Side-chain changes in a minibinder against YhcF

The target is the GntR-family DNA-binding transcriptional regulator YhcF from Paenibacillus.

Target sequence: MFIELDLQGDVPLHEQIAQQIIAGIASGTLKPGKTLPSAKRLAADLRIKSQTVQKAYRTLQQDGFLLERYDGRLGMLVPTKEEMPRLTERYMDRLNSKLRSLAAEGRARGMTEAEFSRACVAIYRSDLSRMGDSLE

Starting binder: GRYILYFWDDDGVTAVLPFRASPEEFREGAEEFLRRIRAIAREKGRLRPEDLEREVERFVRKYMQ

Backbone model:
Amino acid sequence: MFIELDLQGDVPLHEQIAQQIIAGIASGTLKPGKTLPSAKRLAADLRIKSQTVQKAYRTLQQDGFLLERYDGRLGMLVPTKEEMPRLTERYMDRLNSKLRSLAAEGRARGMTEAEFSRACVAIYRSDLSRMGDSLE
Amino acid sequence: GRYILYFWDDDGVTAVLPFRASPEEFREGAEEFLRRIRAIAREKGRLRPEDLEREVERFVRKYMQ
């Protein structure tokens, strides 16, 4: 199980951590029912503020991608297949907003509908963890 | 380093692999590390802390210099 971080990039670390965990779930490198390190352990290992990891874990918990058992002392759990969050109106609104921006720029740059659709499908089928098939 | 690969297993053993390399070298180096760790786990049935530490040292020596 793994995540990749860019400590000097423009994306806040708490967003990178959350995105990497979701990508791990989607790719299957984080399997249902697996345990993540505690926020304290992960922050100590990465030498970052504990609040940064706590924010990422809280966001994932609020969206249903991580479960806290009791007060969280036992760490965070990846939901089972039956517990995995469903599509929500809030998620669909966020998706549509981001797609609108990307589609508008694509059309302005002369991208065809077929090219845009092909790019979307290719990304959706890719290994979103960036490490590809390294842990099949 | 700029990039980090953070790895952990089912037994809670962790590794932190910092990179100063280009994005391409990071991607390639991380893929190699994970491939080697998977091969060790498959061969030995599990990944021991000593195996992980040895591979981290090998990795740091190769990609941090």

Every structure and binding verdict here comes from computation, not measurement.

Mutant 1. Binder R38, in the first helix, makes no lasting contact with the target. What does R38V do?

Prediction: The mutant is expected to be a weaker binder. Valine makes no lasting contact either. Binder R2 gains packing on target L7, but binder I4, Y6 and W8 each lose some packing, so the effect may be indirect.

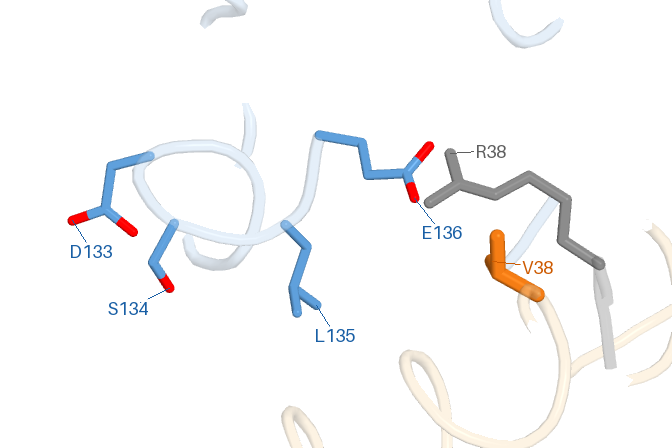
R38V near target D133, S134, L135 and E136, with the old side chain gray, the new one orange and target residues blue. Each close-up shows one of several predicted models, with close polar atoms joined by dashes; the text goes by what most predictions agree on, which may be fewer bonds.

Mutant 2. Binder Y6, in the first strand, pairs its backbone with target I3, rests against I3, P37, L42, D45 and L46, and hydrogen-bonds to D45. How does Y6K fare?

Prediction: Predicted binding is far weaker, and the binder cannot be placed reliably. Lysine could complement D45, but probably cannot replace a ring among these mostly hydrophobic neighbors.

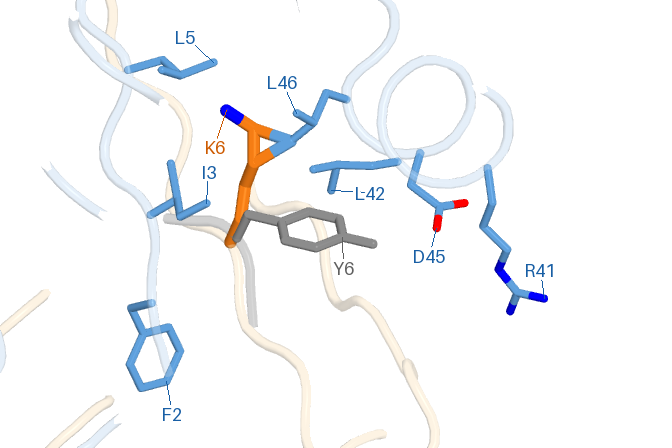
Y6K with target I3, L42, D45 and L46.

Mutant 3. Binder D9, in the first strand, only grazes target M1. What follows from D9I?

Prediction: A large predicted loss follows, with no dependable model of the complex. The aspartate's scant contact does not explain it.

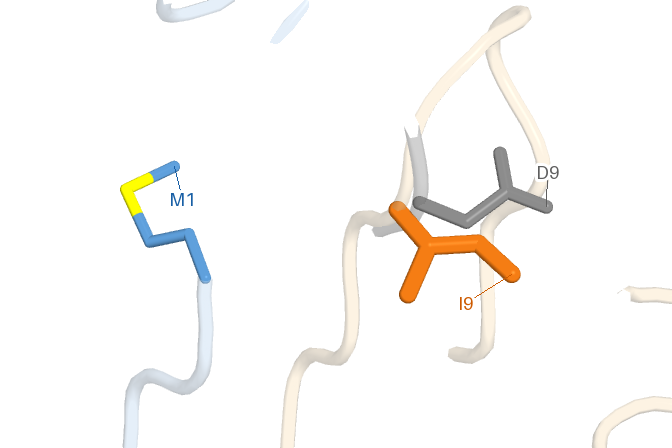
D9I beside target M1.

Mutant 4. Binder Y6 combines hydrophobic packing with a hydrogen bond to target D45. What about Y6Q?

Prediction: This change is predicted to weaken binding greatly, leaving the binder's position uncertain. Glutamine can form hydrogen bonds, so the missing ring is the likelier problem.

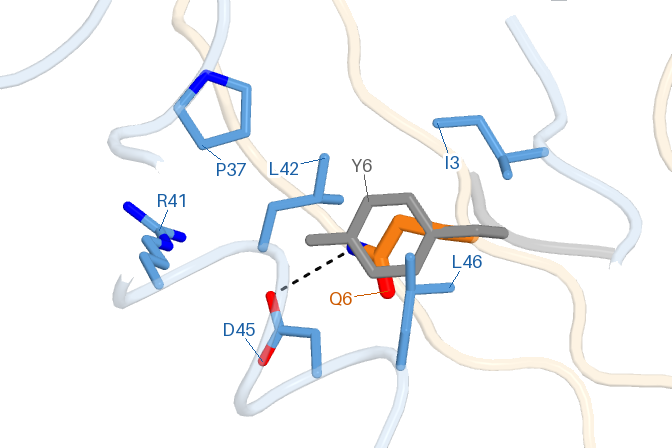
Y6Q among target I3, P37, L42, D45 and L46.

Mutant 5. Binder I4, in the first strand, pairs its backbone with target L5 and touches L7 and L46. How does I4Y compare?

Prediction: It is expected to be a much weaker binder, and no trustworthy arrangement emerges. Tyrosine may be too bulky for the space beside these leucines.

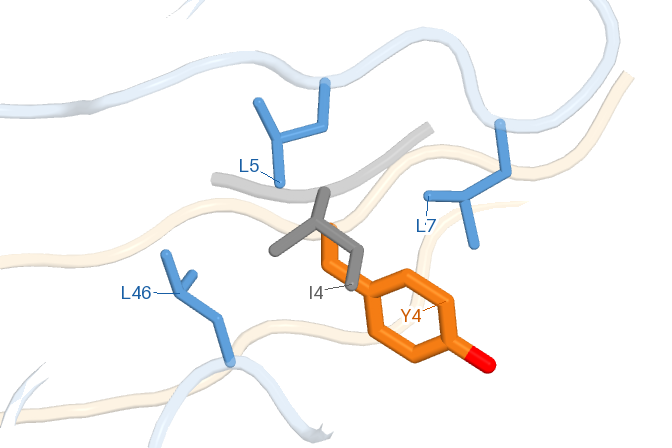
I4Y with target L5, L7 and L46.

Mutant 6. The start is still the running best, and its L34, in the first helix, lies against target F2. What does L34K do?

Prediction: Predicted binding is stronger, and L34K is carried forward. Lysine keeps the F2 contact and adds packing and a salt bridge with target E4, probably because it offers both a hydrocarbon stem and a charged tip. Binder F7, F33 and I37 also settle against F2, while binder Y6 and W8 give up some packing.

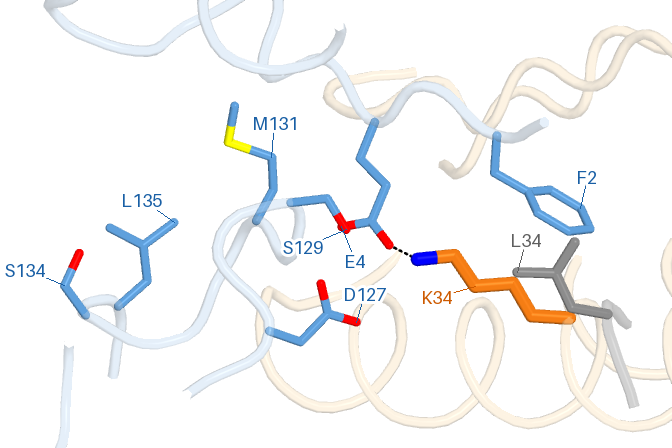
L34K with target F2, E4 and their neighbors.

Mutant 7. Binder V13, in the second strand, has no persistent target contact. What comes of V13L?

Prediction: The result is a predicted gain, so V13L joins L34K in the running best. Leucine has no persistent contact either. A salt bridge appears between binder R27 and target E136, but nothing local explains the outcome.

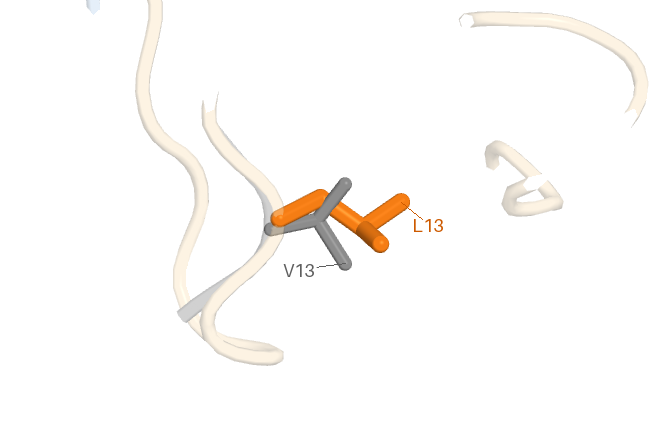
V13L, with no target residue near enough to show.

Mutant 8. Binder V16, in the second strand, rests on target D45. How does V16K fare?

Prediction: Predicted binding is weaker than for the running best. Lysine lies against target L46 instead and comes close to target R47, where the positive charges probably repel.

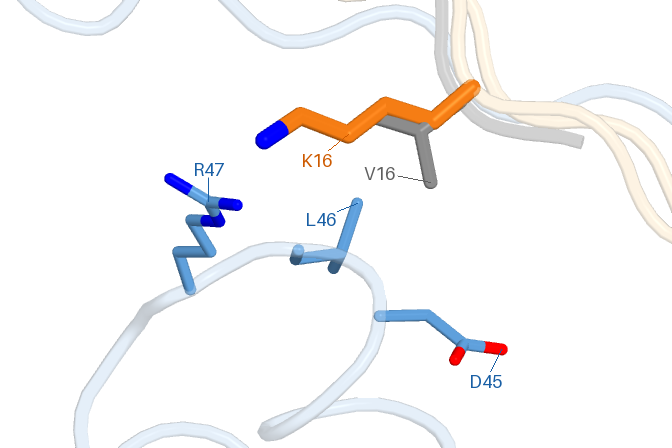
V16K beside target D45, L46 and R47.

Mutant 9. Binder F7, in the first strand, now touches target F2. What happens with F7S?

Prediction: The predicted loss is large. Serine still touches F2, but presumably offers too little nonpolar surface. The salt bridge from binder R27 to target E136 also goes, as does a contact between binder E31 and target R130.

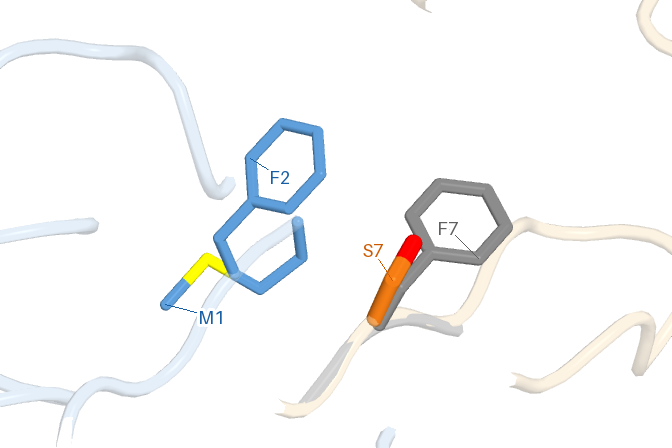
F7S with target M1 and F2.

Mutant 10. Binder F26, in the first helix, leans on target E4 and M131. What does F26H do?

Prediction: The change is predicted to weaken binding. Histidine trades that packing for a hydrogen bond to E4, and binder E31 loses contact with target R130. The new bond apparently does not repay the loss of the larger, nonpolar ring.

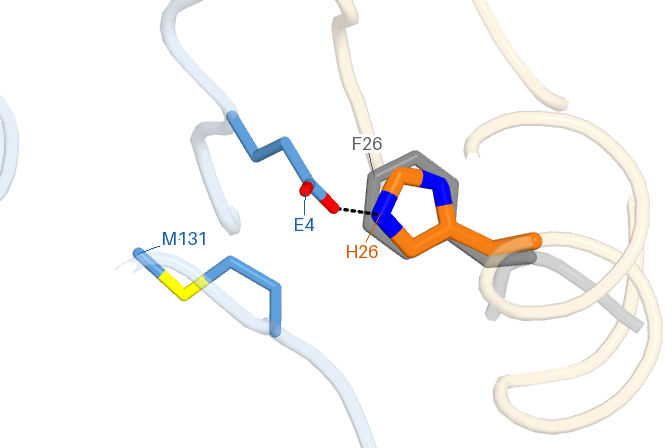
F26H near target E4 and M131.

Mutant 11. Binder V16 still rests on target D45. How does V16T compare?

Prediction: This is expected to be a stronger binder, and it becomes the running best. Threonine hydrogen-bonds to the D45 backbone, and likely suits the site by adding a hydroxyl to a valine-like shape without a charge. Binder R2 shifts from target D6 to packing on L7 and a backbone hydrogen bond with Q8, while binder R27 loses its bridge to target E136.

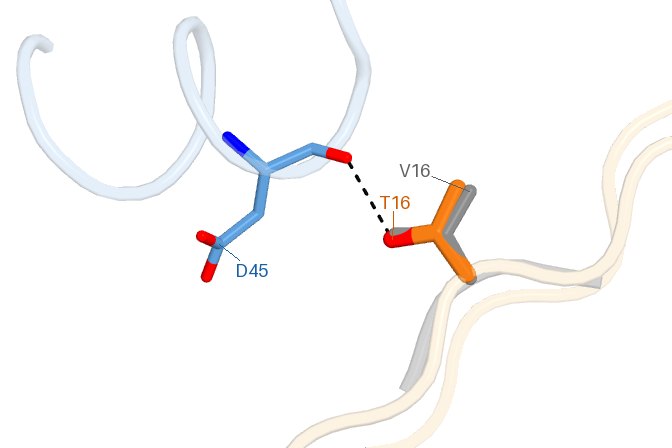
V16T beside target D45.

Mutant 12. Binder Y3, in the first strand, lies against target D6. What follows from Y3R?

Prediction: Predicted binding is weaker. Arginine keeps the contact and adds a salt bridge with D6, but binder F26 parts from target M131. The bridge may be worth less than the ring and that packing.

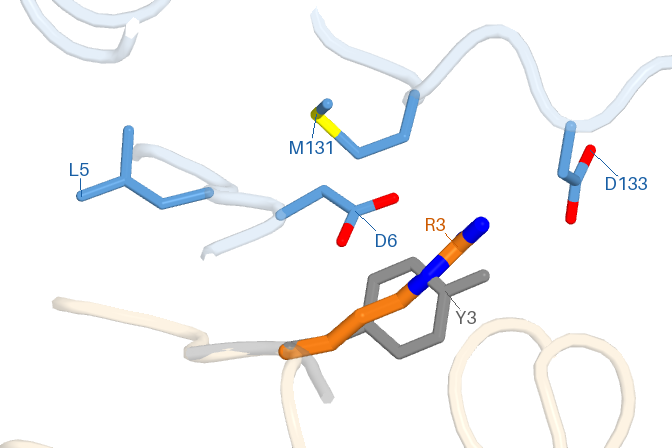
Y3R with target L5, D6, M131 and D133.

Mutant 13. In the running best, binder Y6 pairs with target I3, touches L42, D45 and L46, and hydrogen-bonds to D45. What about Y6R?

Prediction: The mutant is expected to be a far weaker binder. Arginine keeps the pairing and packing partners and forms a salt bridge with D45, while binder W8 loses target P37. Together with lysine and glutamine, this suggests that flexible polar chains substitute poorly for the ring.

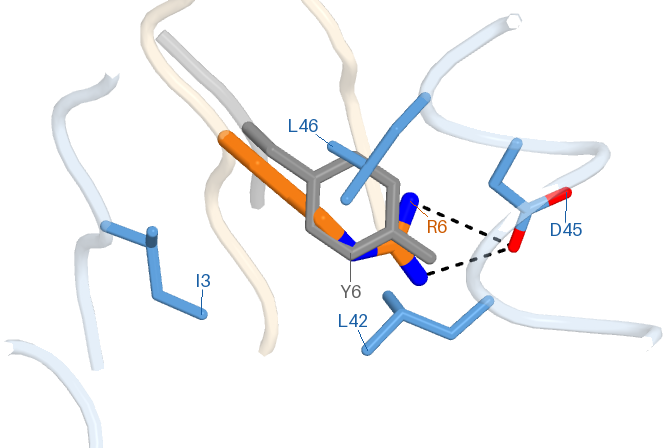
Y6R among target I3, L42, D45 and L46.

Mutant 14. Binder F26 still leans on target E4 and M131. How does F26M fare?

Prediction: A large predicted loss results. Methionine only brushes those residues, while binder R2 returns to target D6 and binder Y6 regains packing on target I3. Histidine's milder penalty suggests that a flat ring matters here.

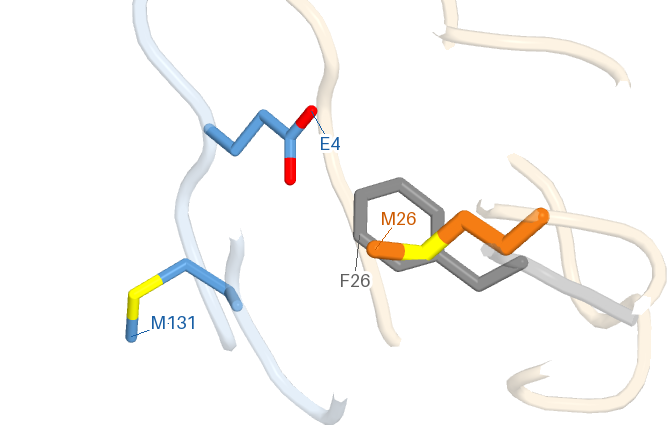
F26M near target E4 and M131.

Mutant 15. Binder W8, in the first strand, pairs its backbone with target M1 and covers M1, I3, L36 and P37. What does W8M do?

Prediction: Predicted binding is about the same, and the running best keeps W8. Methionine retains the pairing and the P37 contact. Binder Y6 picks up packing on target I3, perhaps compensating. Binder D10 switches its salt bridge from target K34 to K31, and binder R38 loses a contact it has acquired with target F2.

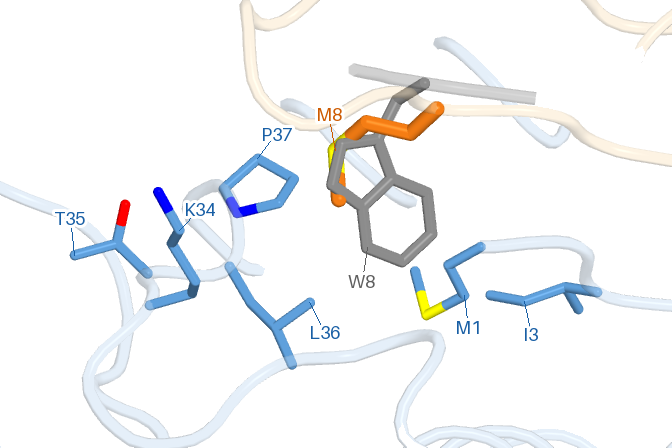
W8M with target M1, I3, L36 and P37.

Mutant 16. Binder F33, in the first helix, sits against target F2. What comes of F33Y?

Prediction: It is predicted to weaken binding. Tyrosine still meets F2, but binder R2 loses its hydrogen bond to target Q8, and binder R27 its packing on target R130. The hydroxyl may fit this nonpolar patch poorly.

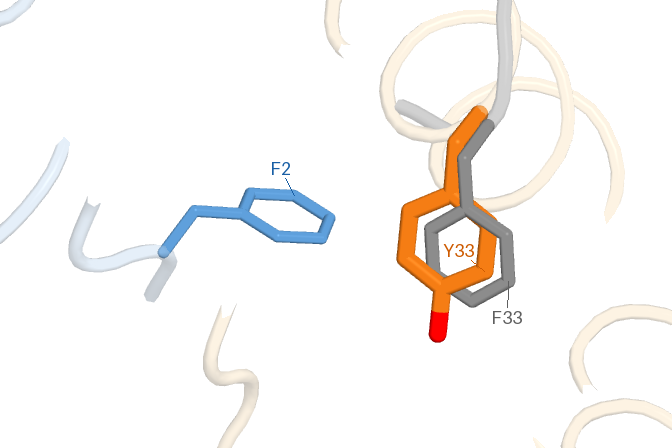
F33Y beside target F2.

The best design overall carries V13L, V16T and L34K. Its interface is modelled with confidence, and its predicted binding is far stronger than that of the start.

Final binder: GRYILYFWDDDGLTATLPFRASPEEFREGAEEFKRRIRAIAREKGRLRPEDLEREVERFVRKYMQ

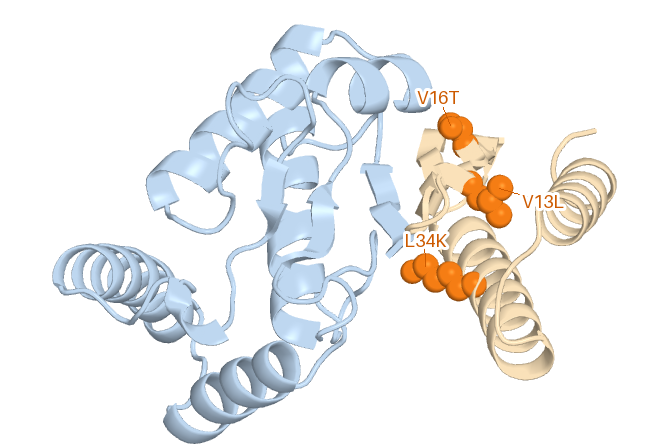
The final complex, with the target pale blue, the binder pale orange and the side chains changed by V13L, V16T and L34K as orange spheres.

The predictions favor a binder strand whose positions 2, 4, 6 and 8 pair with the backbone of target L7, L5, I3 and M1. They prefer isoleucine to tyrosine at 4 and keep tyrosine at 3 and 6, while 8 accepts tryptophan or methionine. Around target F2 and E4, they favor phenylalanine at binder 7, 26 and 33, and a lysine at 34 that reaches both. Binder position 16 does best with a small hydrogen-bonding side chain, threonine. Binder D9, L13 and R38 are preferred for reasons the contacts leave unclear.

The changes to avoid, by these predictions, are extra bulk at binder 4, a hydroxyl at 33, a positive charge at 16 near target R47, and loss of the native rings at 3, 6, 7 or 26, even in exchange for a salt bridge or hydrogen bond.